User: Adenylate kinase has a signature lysine in the glycine-rich loop that cradles nucleotide phosphates. What happens as we edit a minibinder against this bacterial enzyme?

Target: MHVILIGPQGSGKGTQATILAPRVHLIHLSTGDIFRQAIAAMTPVGVEVKGILDRGDLVPDPLTVRLVAERLGTIPAETSGGQPARGALFDGFPRTVAQAEGLASMLMGRQEHLRAVIELVVPLERLVTRLAGRRVCATCGTAYHAEFNPPAIEGVCDRCGGVPVQRDDDKPEPIRRRLGLFFEQTAPVLSYYRERAMLDQVDGDRPIEEVTAAIEAAIARRDEADPGQPARATSFQTAPMTPSTSPLR

Starting binder: EEVDGEGDKAEIFRTGDTIFVFYDDDDDEDDFYIYIKRDDDDDEYTAIVIDNDGVQDKYDVEVIDENTLILSNDEEFFIINLENKTVTFEDDDQ

Folding the sequences together gives this model.
Amino acid sequence: MHVILIGPQGSGKGTQATILAPRVHLIHLSTGDIFRQAIAAMTPVGVEVKGILDRGDLVPDPLTVRLVAERLGTIPAETSGGQPARGALFDGFPRTVAQAEGLASMLMGRQEHLRAVIELVVPLERLVTRLAGRRVCATCGTAYHAEFNPPAIEGVCDRCGGVPVQRDDDKPEPIRRRLGLFFEQTAPVLSYYRERAMLDQVDGDRPIEEVTAAIEAAIARRDEADPGQPARATSFQTAPMTPSTSPLR
Amino acid sequence: EEVDGEGDKAEIFRTGDTIFVFYDDDDDEDDFYIYIKRDDDDDEYTAIVIDNDGVQDKYDVEVIDENTLILSNDEEFFIINLENKTVTFEDDDQ
Repeated sequence: MHVILIGPQGSGKGTQATILAPRVHLIHLSTGDIFRQAIAAMTPVGVEVKGILDRGDLVPDPLTVRLVAERLGTIPAETSGGQPARGALFDGFPRTVAQAEGLASMLMGRQEHLRAVIELVVPLERLVTRLAGRRVCATCGTAYHAEFNPPAIEGVCDRCGGVPVQRDDDKPEPIRRRLGLFFEQTAPVLSYYRERAMLDQVDGDRPIEEVTAAIEAAIARRDEADPGQPARATSFQTAPMTPSTSPLR
Repeated sequence: EEVDGEGDKAEIFRTGDTIFVFYDDDDDEDDFYIYIKRDDDDDEYTAIVIDNDGVQDKYDVEVIDENTLILSNDEEFFIINLENKTVTFEDDDQ
């Protein structure tokens, strides 16, 4: 059983992956962590990837799929939430249609199934507000959020006594630009899964625990379907006003 | 050589002439995995930045001093402090 989470910066995707994975007995896999771990451990694919990065080249989609496949090979020996791991909770993969097609072919060869693709939907202005609240200690780099994870004493870093500040890239304009790029680049992947009736939308503009419960419910509906048949896709028609806009430049 | 990463969750790992920087500002999708390599032949640096979603991009590297690197492209840049283990992302759009 494998699940994909899709959502922009500020959607709560990482938080939800961390909470959800042990509850549904999945291994949380972020694409960046897979790269780092494979290179650090000098796995066969990790060595090949390092060679490409050492030349200043970008890692091609087929090799990214092979990294994921290599990582999936270790999951049967792992536990999640005190139980044998049932599969992966993918975070940041697939990012392209080529990667999505590679994942489908790889899982078919393993006789494994992608159970659900969950899109966290949050209105654009909510994402901007969440991201603009980030703070970083100017001295030691410890991260905070003005609303969700403030320092114990306002204006004083818990670790070193320095001053948490807002970074320039956490101003609204840079944030809108990054979000615009995300939506533009992600649309083909969402269409790929929507056309295959695998995409469930979840309202991510709710308290953390309500979002977690909605994701669990979406996964549970897919588990109740006949395992040999595709489940009917569910769309929670939350009318998000997330514009489909390009970055300003 | 392994460097213990604290502070802004920037972890720095060195293997020979490669510097790997993991930057996690919080758990909400602005993680960056930065690979910096010095070319032995011409002392040029290359940098590949990979975000949490696996989006990859090349950056030019400017060495400011022994502890400070600037990674840049036409639109944005990172400032990396190897001593403080910090990463700052800046947008050149004024």

Expert: Every structure and outcome here is computed by a model, and none is measured. Each mutant is built on, and compared with, the best design so far.

User: What does E6A/F89H do?

Expert: The starting binder has no reliable placement, so its loop residue Glu6 and strand residue Phe89 have no known partners. The mutant ranks about the same and is equally hard to place, so the start stays.

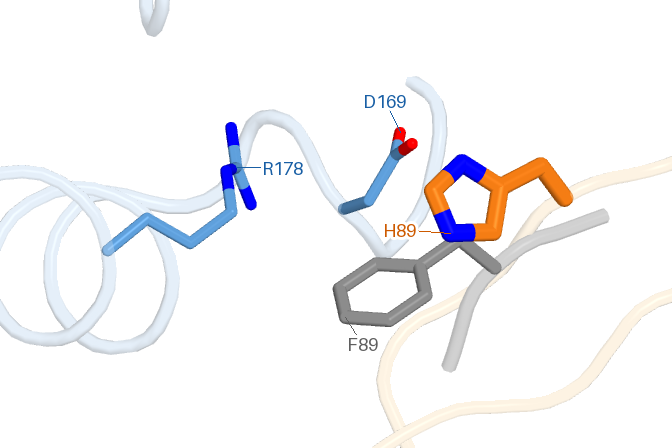
F89H near target Asp169 and Arg178, with old side chains gray, new ones orange and target residues blue. These views use one predicted model apiece and draw its polar contacts as dashes; the text follows the consensus of the predictions, so the two can differ.

User: And G54W/F89R, at two strand positions without known contacts?

Expert: It scores below the start. With neither design reliably placed, contacts cannot say why.

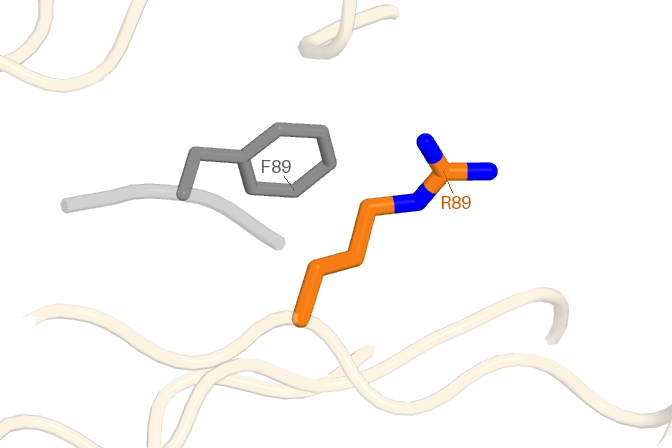
F89R, with the old binder overlaid on the new pose and no target residue close enough to draw.

User: What about V55E/D91F, also in strands and without known partners?

Expert: This is predicted to strengthen binding and becomes the best design so far. A credible pose appears: Glu55 forms a salt bridge with target Arg95, and Phe91 rests against target Pro174. Charge pairing and nonpolar contact may both help, but their shares cannot be separated.

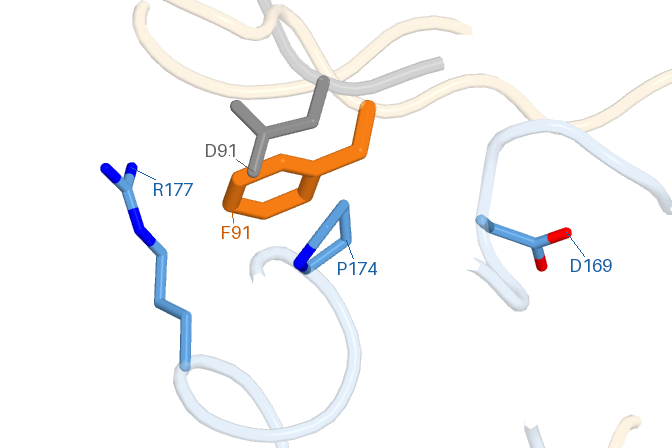
D91F with target Asp169, Pro174 and Arg177.

User: Next, D28E/Q56R?

Expert: Binder Asp28 grazes target Gly12, Thr15 and Arg134, while Gln56 lies against target Val59 and hydrogen-bonds to its backbone. The mutant ranks far worse and loses its defined pose. Arginine may not reproduce that backbone bond, though either replacement could be responsible.

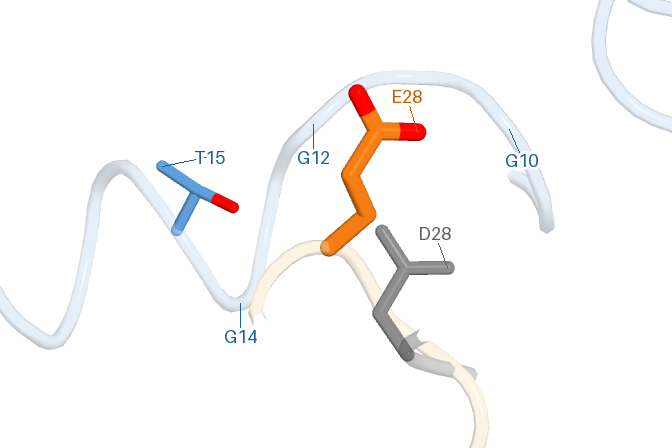
D28E with target Gly10, Gly12, Gly14 and Thr15.

User: How does E1M/D30N/F89E fare?

Expert: Binder Glu1 has no lasting contact, Asp30 hydrogen-bonds to target Gln9 and pairs with Arg134, and Phe89 leans on target Asp169. The ranking is essentially unchanged, so nothing carries forward. Asn30 keeps only packing against Gln9, and Glu89 brings like charge near Asp169. The contacts don't explain why these apparent costs are tolerated.

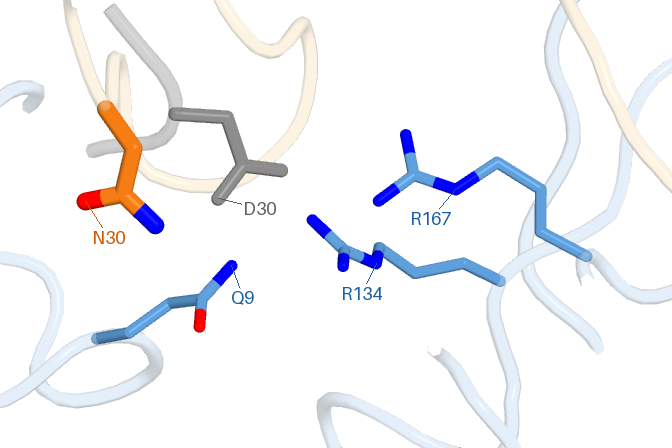
D30N with target Gln9, Arg134 and Arg167.

User: And F22V/Y35F/Q56E/D57M?

Expert: Binder Phe22 lies against target Arg36, and Tyr35 against target Leu53 and Asp54, hydrogen-bonding to the latter. Gln56 holds target Val59, and Asp57 brushes target Leu58. The mutant scores far below the best design so far, with no dependable pose. Losing a ring at 22, a hydroxyl at 35 or an amide donor at 56 could each matter.

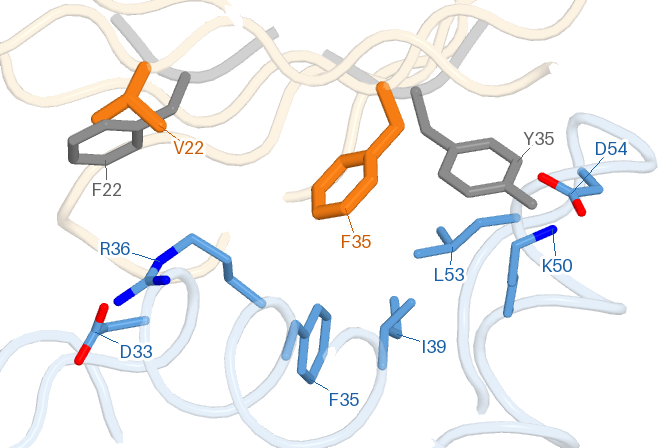
Y35F/F22V with target Arg36, Lys50, Leu53 and Asp54.

User: What of E29H/G54N/E75Q/F91Q?

Expert: Binder Glu29 hydrogen-bonds to the backbone of target Gly12 and Lys13, the signature lysine. Gly54 skims target Thr31, Gly92 and Arg95, Glu75 skims Arg177, and Phe91 meets Pro174. The mutant scores about level and is set aside. In a shifted pose, His29 meets target Gly14 and Asn54 hydrogen-bonds to target Gln99, while Gln75 and Gln91 contribute little contact. Gains may offset losses.

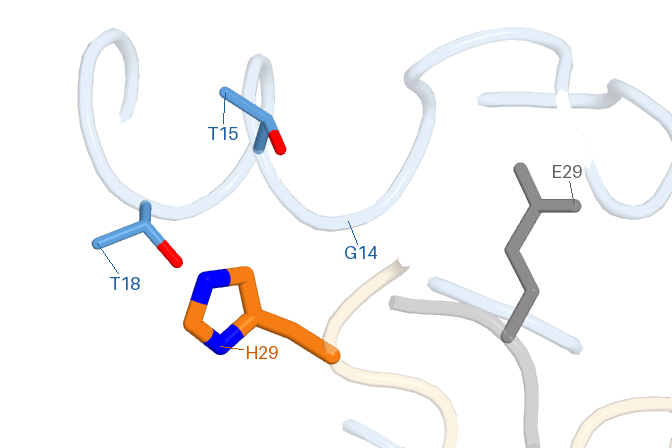
E29H with target Gly14, Thr15 and Thr18, the old binder overlaid on the new pose.

User: And V3A/F22P/Y35A?

Expert: Binder Val3 has no steady partner, while Phe22 covers target Arg36 and Tyr35 covers Leu53 and Asp54. Predicted binding weakens sharply, and the placement becomes uncertain. Both rings are gone, and proline may also disrupt the strand's backbone hydrogen bonding.

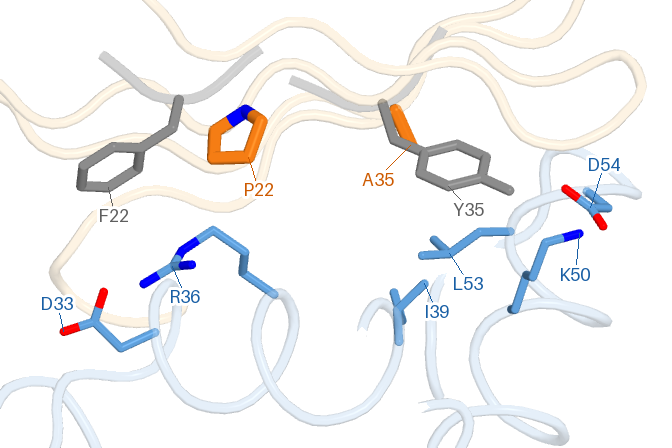
Y35A/F22P with target Arg36, Leu53 and Asp54.

User: What does E6L/G54Q do?

Expert: Binder Glu6 lightly touches target Ala138 through Gly141, and Gly54 sits by target Thr31, Gly92 and Arg95. This ranks far worse, without a trustworthy pose. Glutamine might crowd a space that accepted the shorter asparagine, but Leu6 could also be the cause.

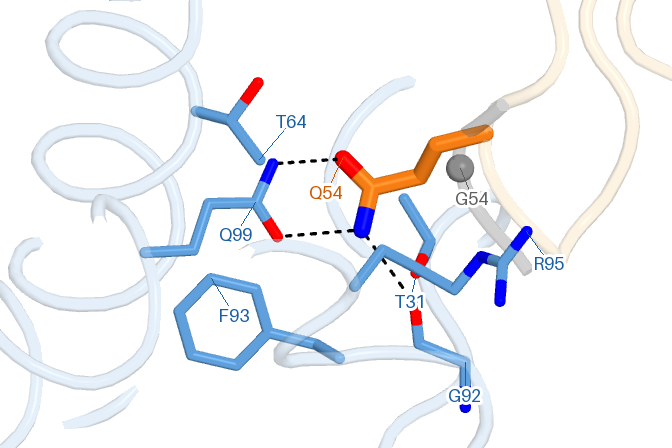
G54Q with target Thr31, Gly92, Arg95 and Gln99.

User: And E6F/F22I/Y35N?

Expert: These replace that same light contact at binder Glu6 and the rings against target Arg36, Leu53 and Asp54. The mutant is predicted to weaken binding and cannot be placed reliably. The rings again look useful, though they have only been changed together.

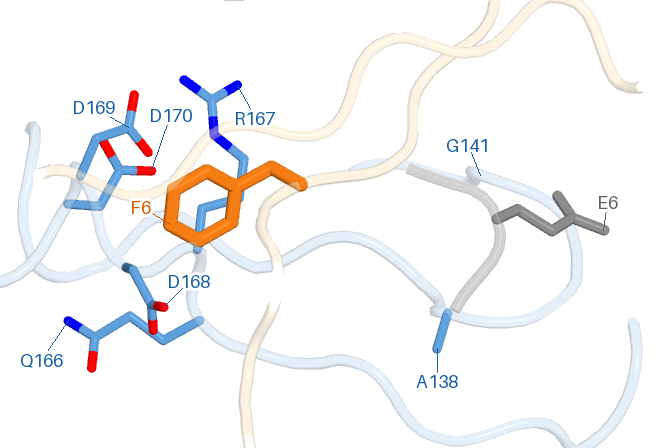
E6F with target Ala138, Gly141 and Arg167, the mutant overlaid on the earlier pose.

User: How about E29Q/N52G/Q56R?

Expert: All three binder residues make hydrogen bonds: Glu29 to the backbone of target Gly12 and Lys13, Asn52 to Ser30, and Gln56 to the Val59 backbone. The mutant scores far lower, and no clear pose survives. Q56R recurs in a large drop, which casts suspicion on it, although glycine also removes a bonding side chain.

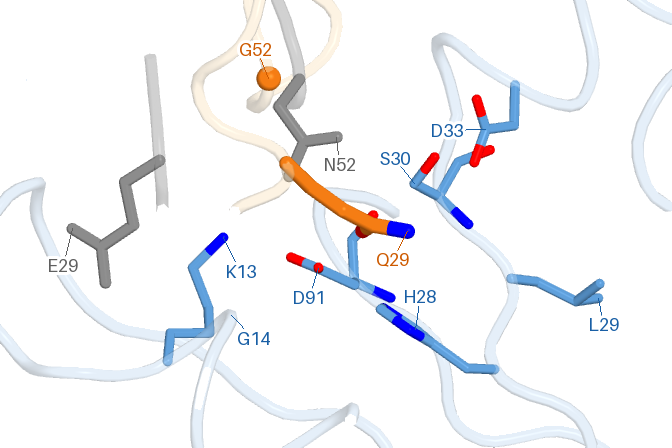
E29Q/N52G with target Lys13, Gly14 and Ser30, the mutant overlaid on the earlier pose.

User: And E1H/F22Y/D28T/D57A?

Expert: Binder Glu1 is free, Phe22 meets target Arg36, Asp28 grazes the glycine-rich loop and Arg134, and Asp57 brushes target Leu58. The mutant ranks better, and all four replacements carry forward. Thr28 makes a backbone-to-backbone hydrogen bond with target Gly10, Ala57 still brushes Leu58, and His1 and Tyr22 lack steady partners. The pose shifts, bringing binder Phe20 onto target Phe35 and Ile39, so the gain may come from reseating the binder.

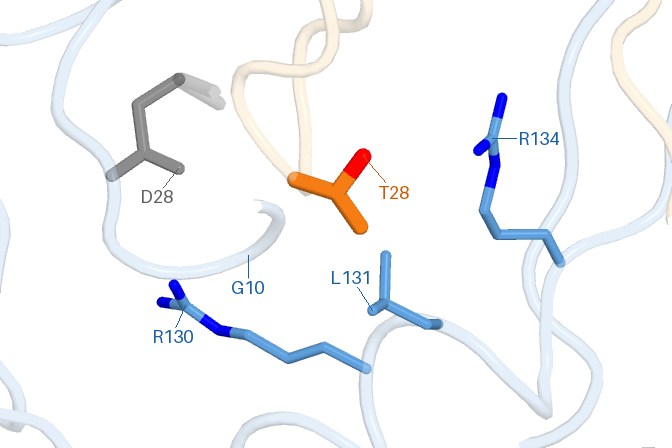
D28T with target Gly10, Leu131 and Arg134, the old binder overlaid on the new pose.

User: What about Q56H/F91Y?

Expert: Binder Gln56 now rests on target Leu58 and Val59, keeping its backbone bond, and Phe91 lies against target Arg167, Ile175 and Arg178. This is predicted to weaken binding greatly. His56 keeps the bond but loses packing on Val59, while Tyr91 gains a hydrogen bond to target Gln9. The binder also moves, losing its Asp30 salt bridge to target Arg134 and its Phe20 contact with target Phe35, which may contribute.

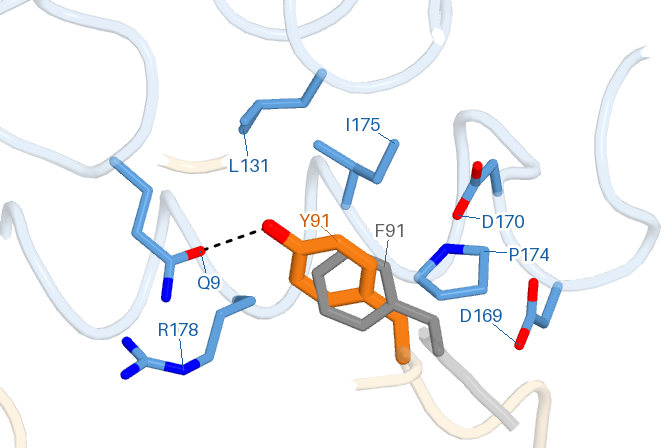
F91Y with target Gln9, Leu131, Ile175 and Arg178.

User: And E29R/E75H/F91Y?

Expert: Binder Glu29 hydrogen-bonds to the backbone of target Gly10, Gly12 and Gly14, Glu75 grazes target Arg177, and Phe91 sits as before. The mutant scores far above the best design so far and takes its place. In another shifted pose, Arg29 lies along target Gly14 and Thr15, and His75 against Pro174 and Arg178. Tyr91 nestles among target Leu131, Ile175 and Arg178, hydrogen-bonding to Gln9 and, through its backbone, Lys171. Tyrosine plausibly suits this mixed polar and nonpolar pocket, but its previous showing suggests the accompanying replacements matter.

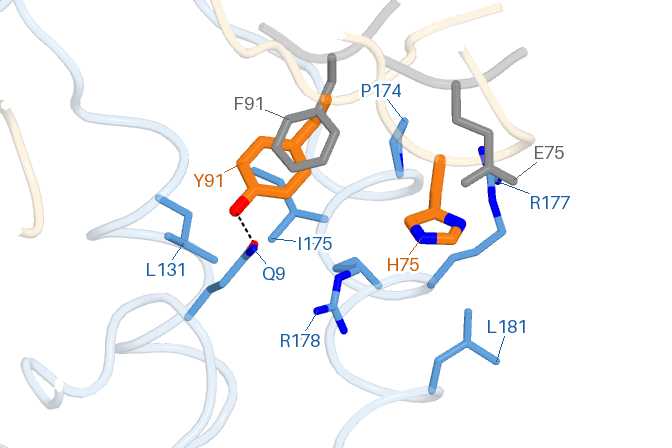
F91Y/E75H with target Gln9, Leu131, Pro174, Ile175 and Arg178.

User: What does D8Q/F89H do?

Expert: Binder Asp8 just reaches target Ala143, and the backbone of Phe89 hydrogen-bonds to target Arg134. Predicted binding hardly changes, and neither replacement is kept. Gln8 has no lasting contact, and His89 retains the bond, probably because it doesn't involve the side chain.

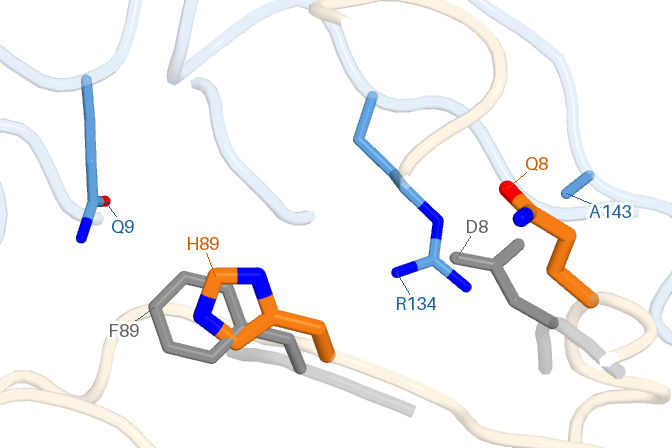
F89H/D8Q with target Gln9, Arg134 and Ala143.

User: And E44D/Y91H/Q94N?

Expert: Binder Glu44 and Gln94 have no steady contacts, while Tyr91 occupies the pocket by target Gln9 and Ile175. The mutant ranks far worse. The pose shifts, Asp44 and Asn94 remain free, and His91 merely skims target Arg167. Emptying the pocket is the likeliest cause, though it isn't isolated.

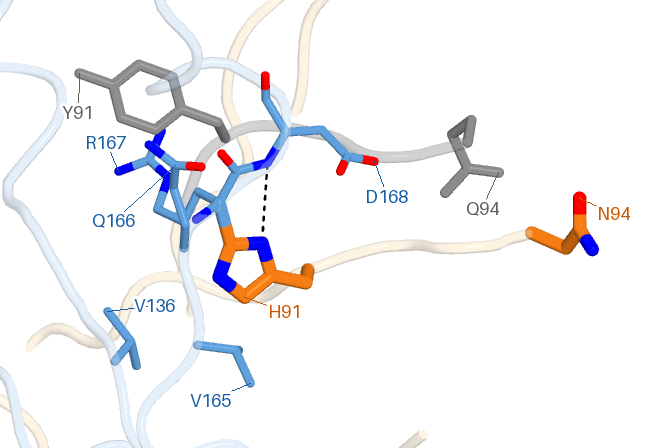
Y91H/Q94N with target Gln166, Arg167 and Asp168, the old binder overlaid on the new pose.

User: Which design comes out on top?

Expert: The one carrying E1H/F22Y/D28T/E29R/V55E/D57A/E75H/D91Y. It ranks far better than the start, with a confidently predicted interface.

Final binder: HEVDGEGDKAEIFRTGDTIFVYYDDDDTRDDFYIYIKRDDDDDEYTAIVIDNDGEQAKYDVEVIDENTLILSNDHEFFIINLENKTVTFEYDDQ

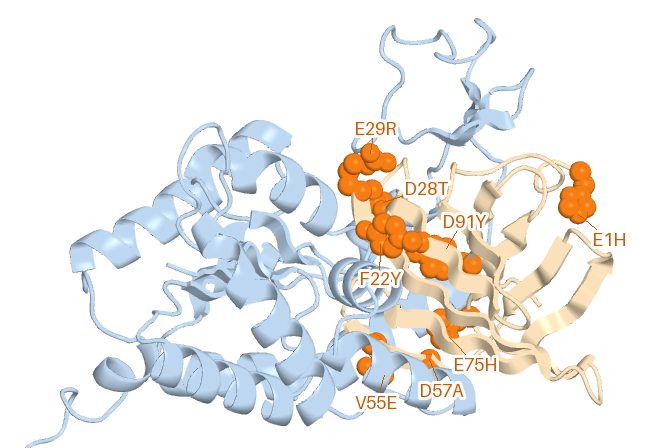
The final complex, with the target pale blue, the binder pale orange and changed side chains as orange spheres.

User: What does this target want from a binder?

Expert: The predictions favor acidic side chains facing its arginines: binder Glu55 at Arg95, Glu11 at Arg36, Glu90 at Arg167, and Asp51, Asp53 and Glu76 at Arg178. They favor aromatic rings against its helices: binder Tyr91 between Gln9 and Ile175, His75 at Pro174, Tyr22 and Tyr33 at Arg36, and Tyr35 at Leu53 and Asp54. Binder Gln56 supplies an amide to the target's Val59 backbone, and binder residues 28 to 30 follow the glycine-rich loop.

They disfavor replacing Gln56, stripping the rings from 22 and 35, or shrinking Tyr91 once it is seated. Every mutant combines several replacements, so each of these preferences is an inference.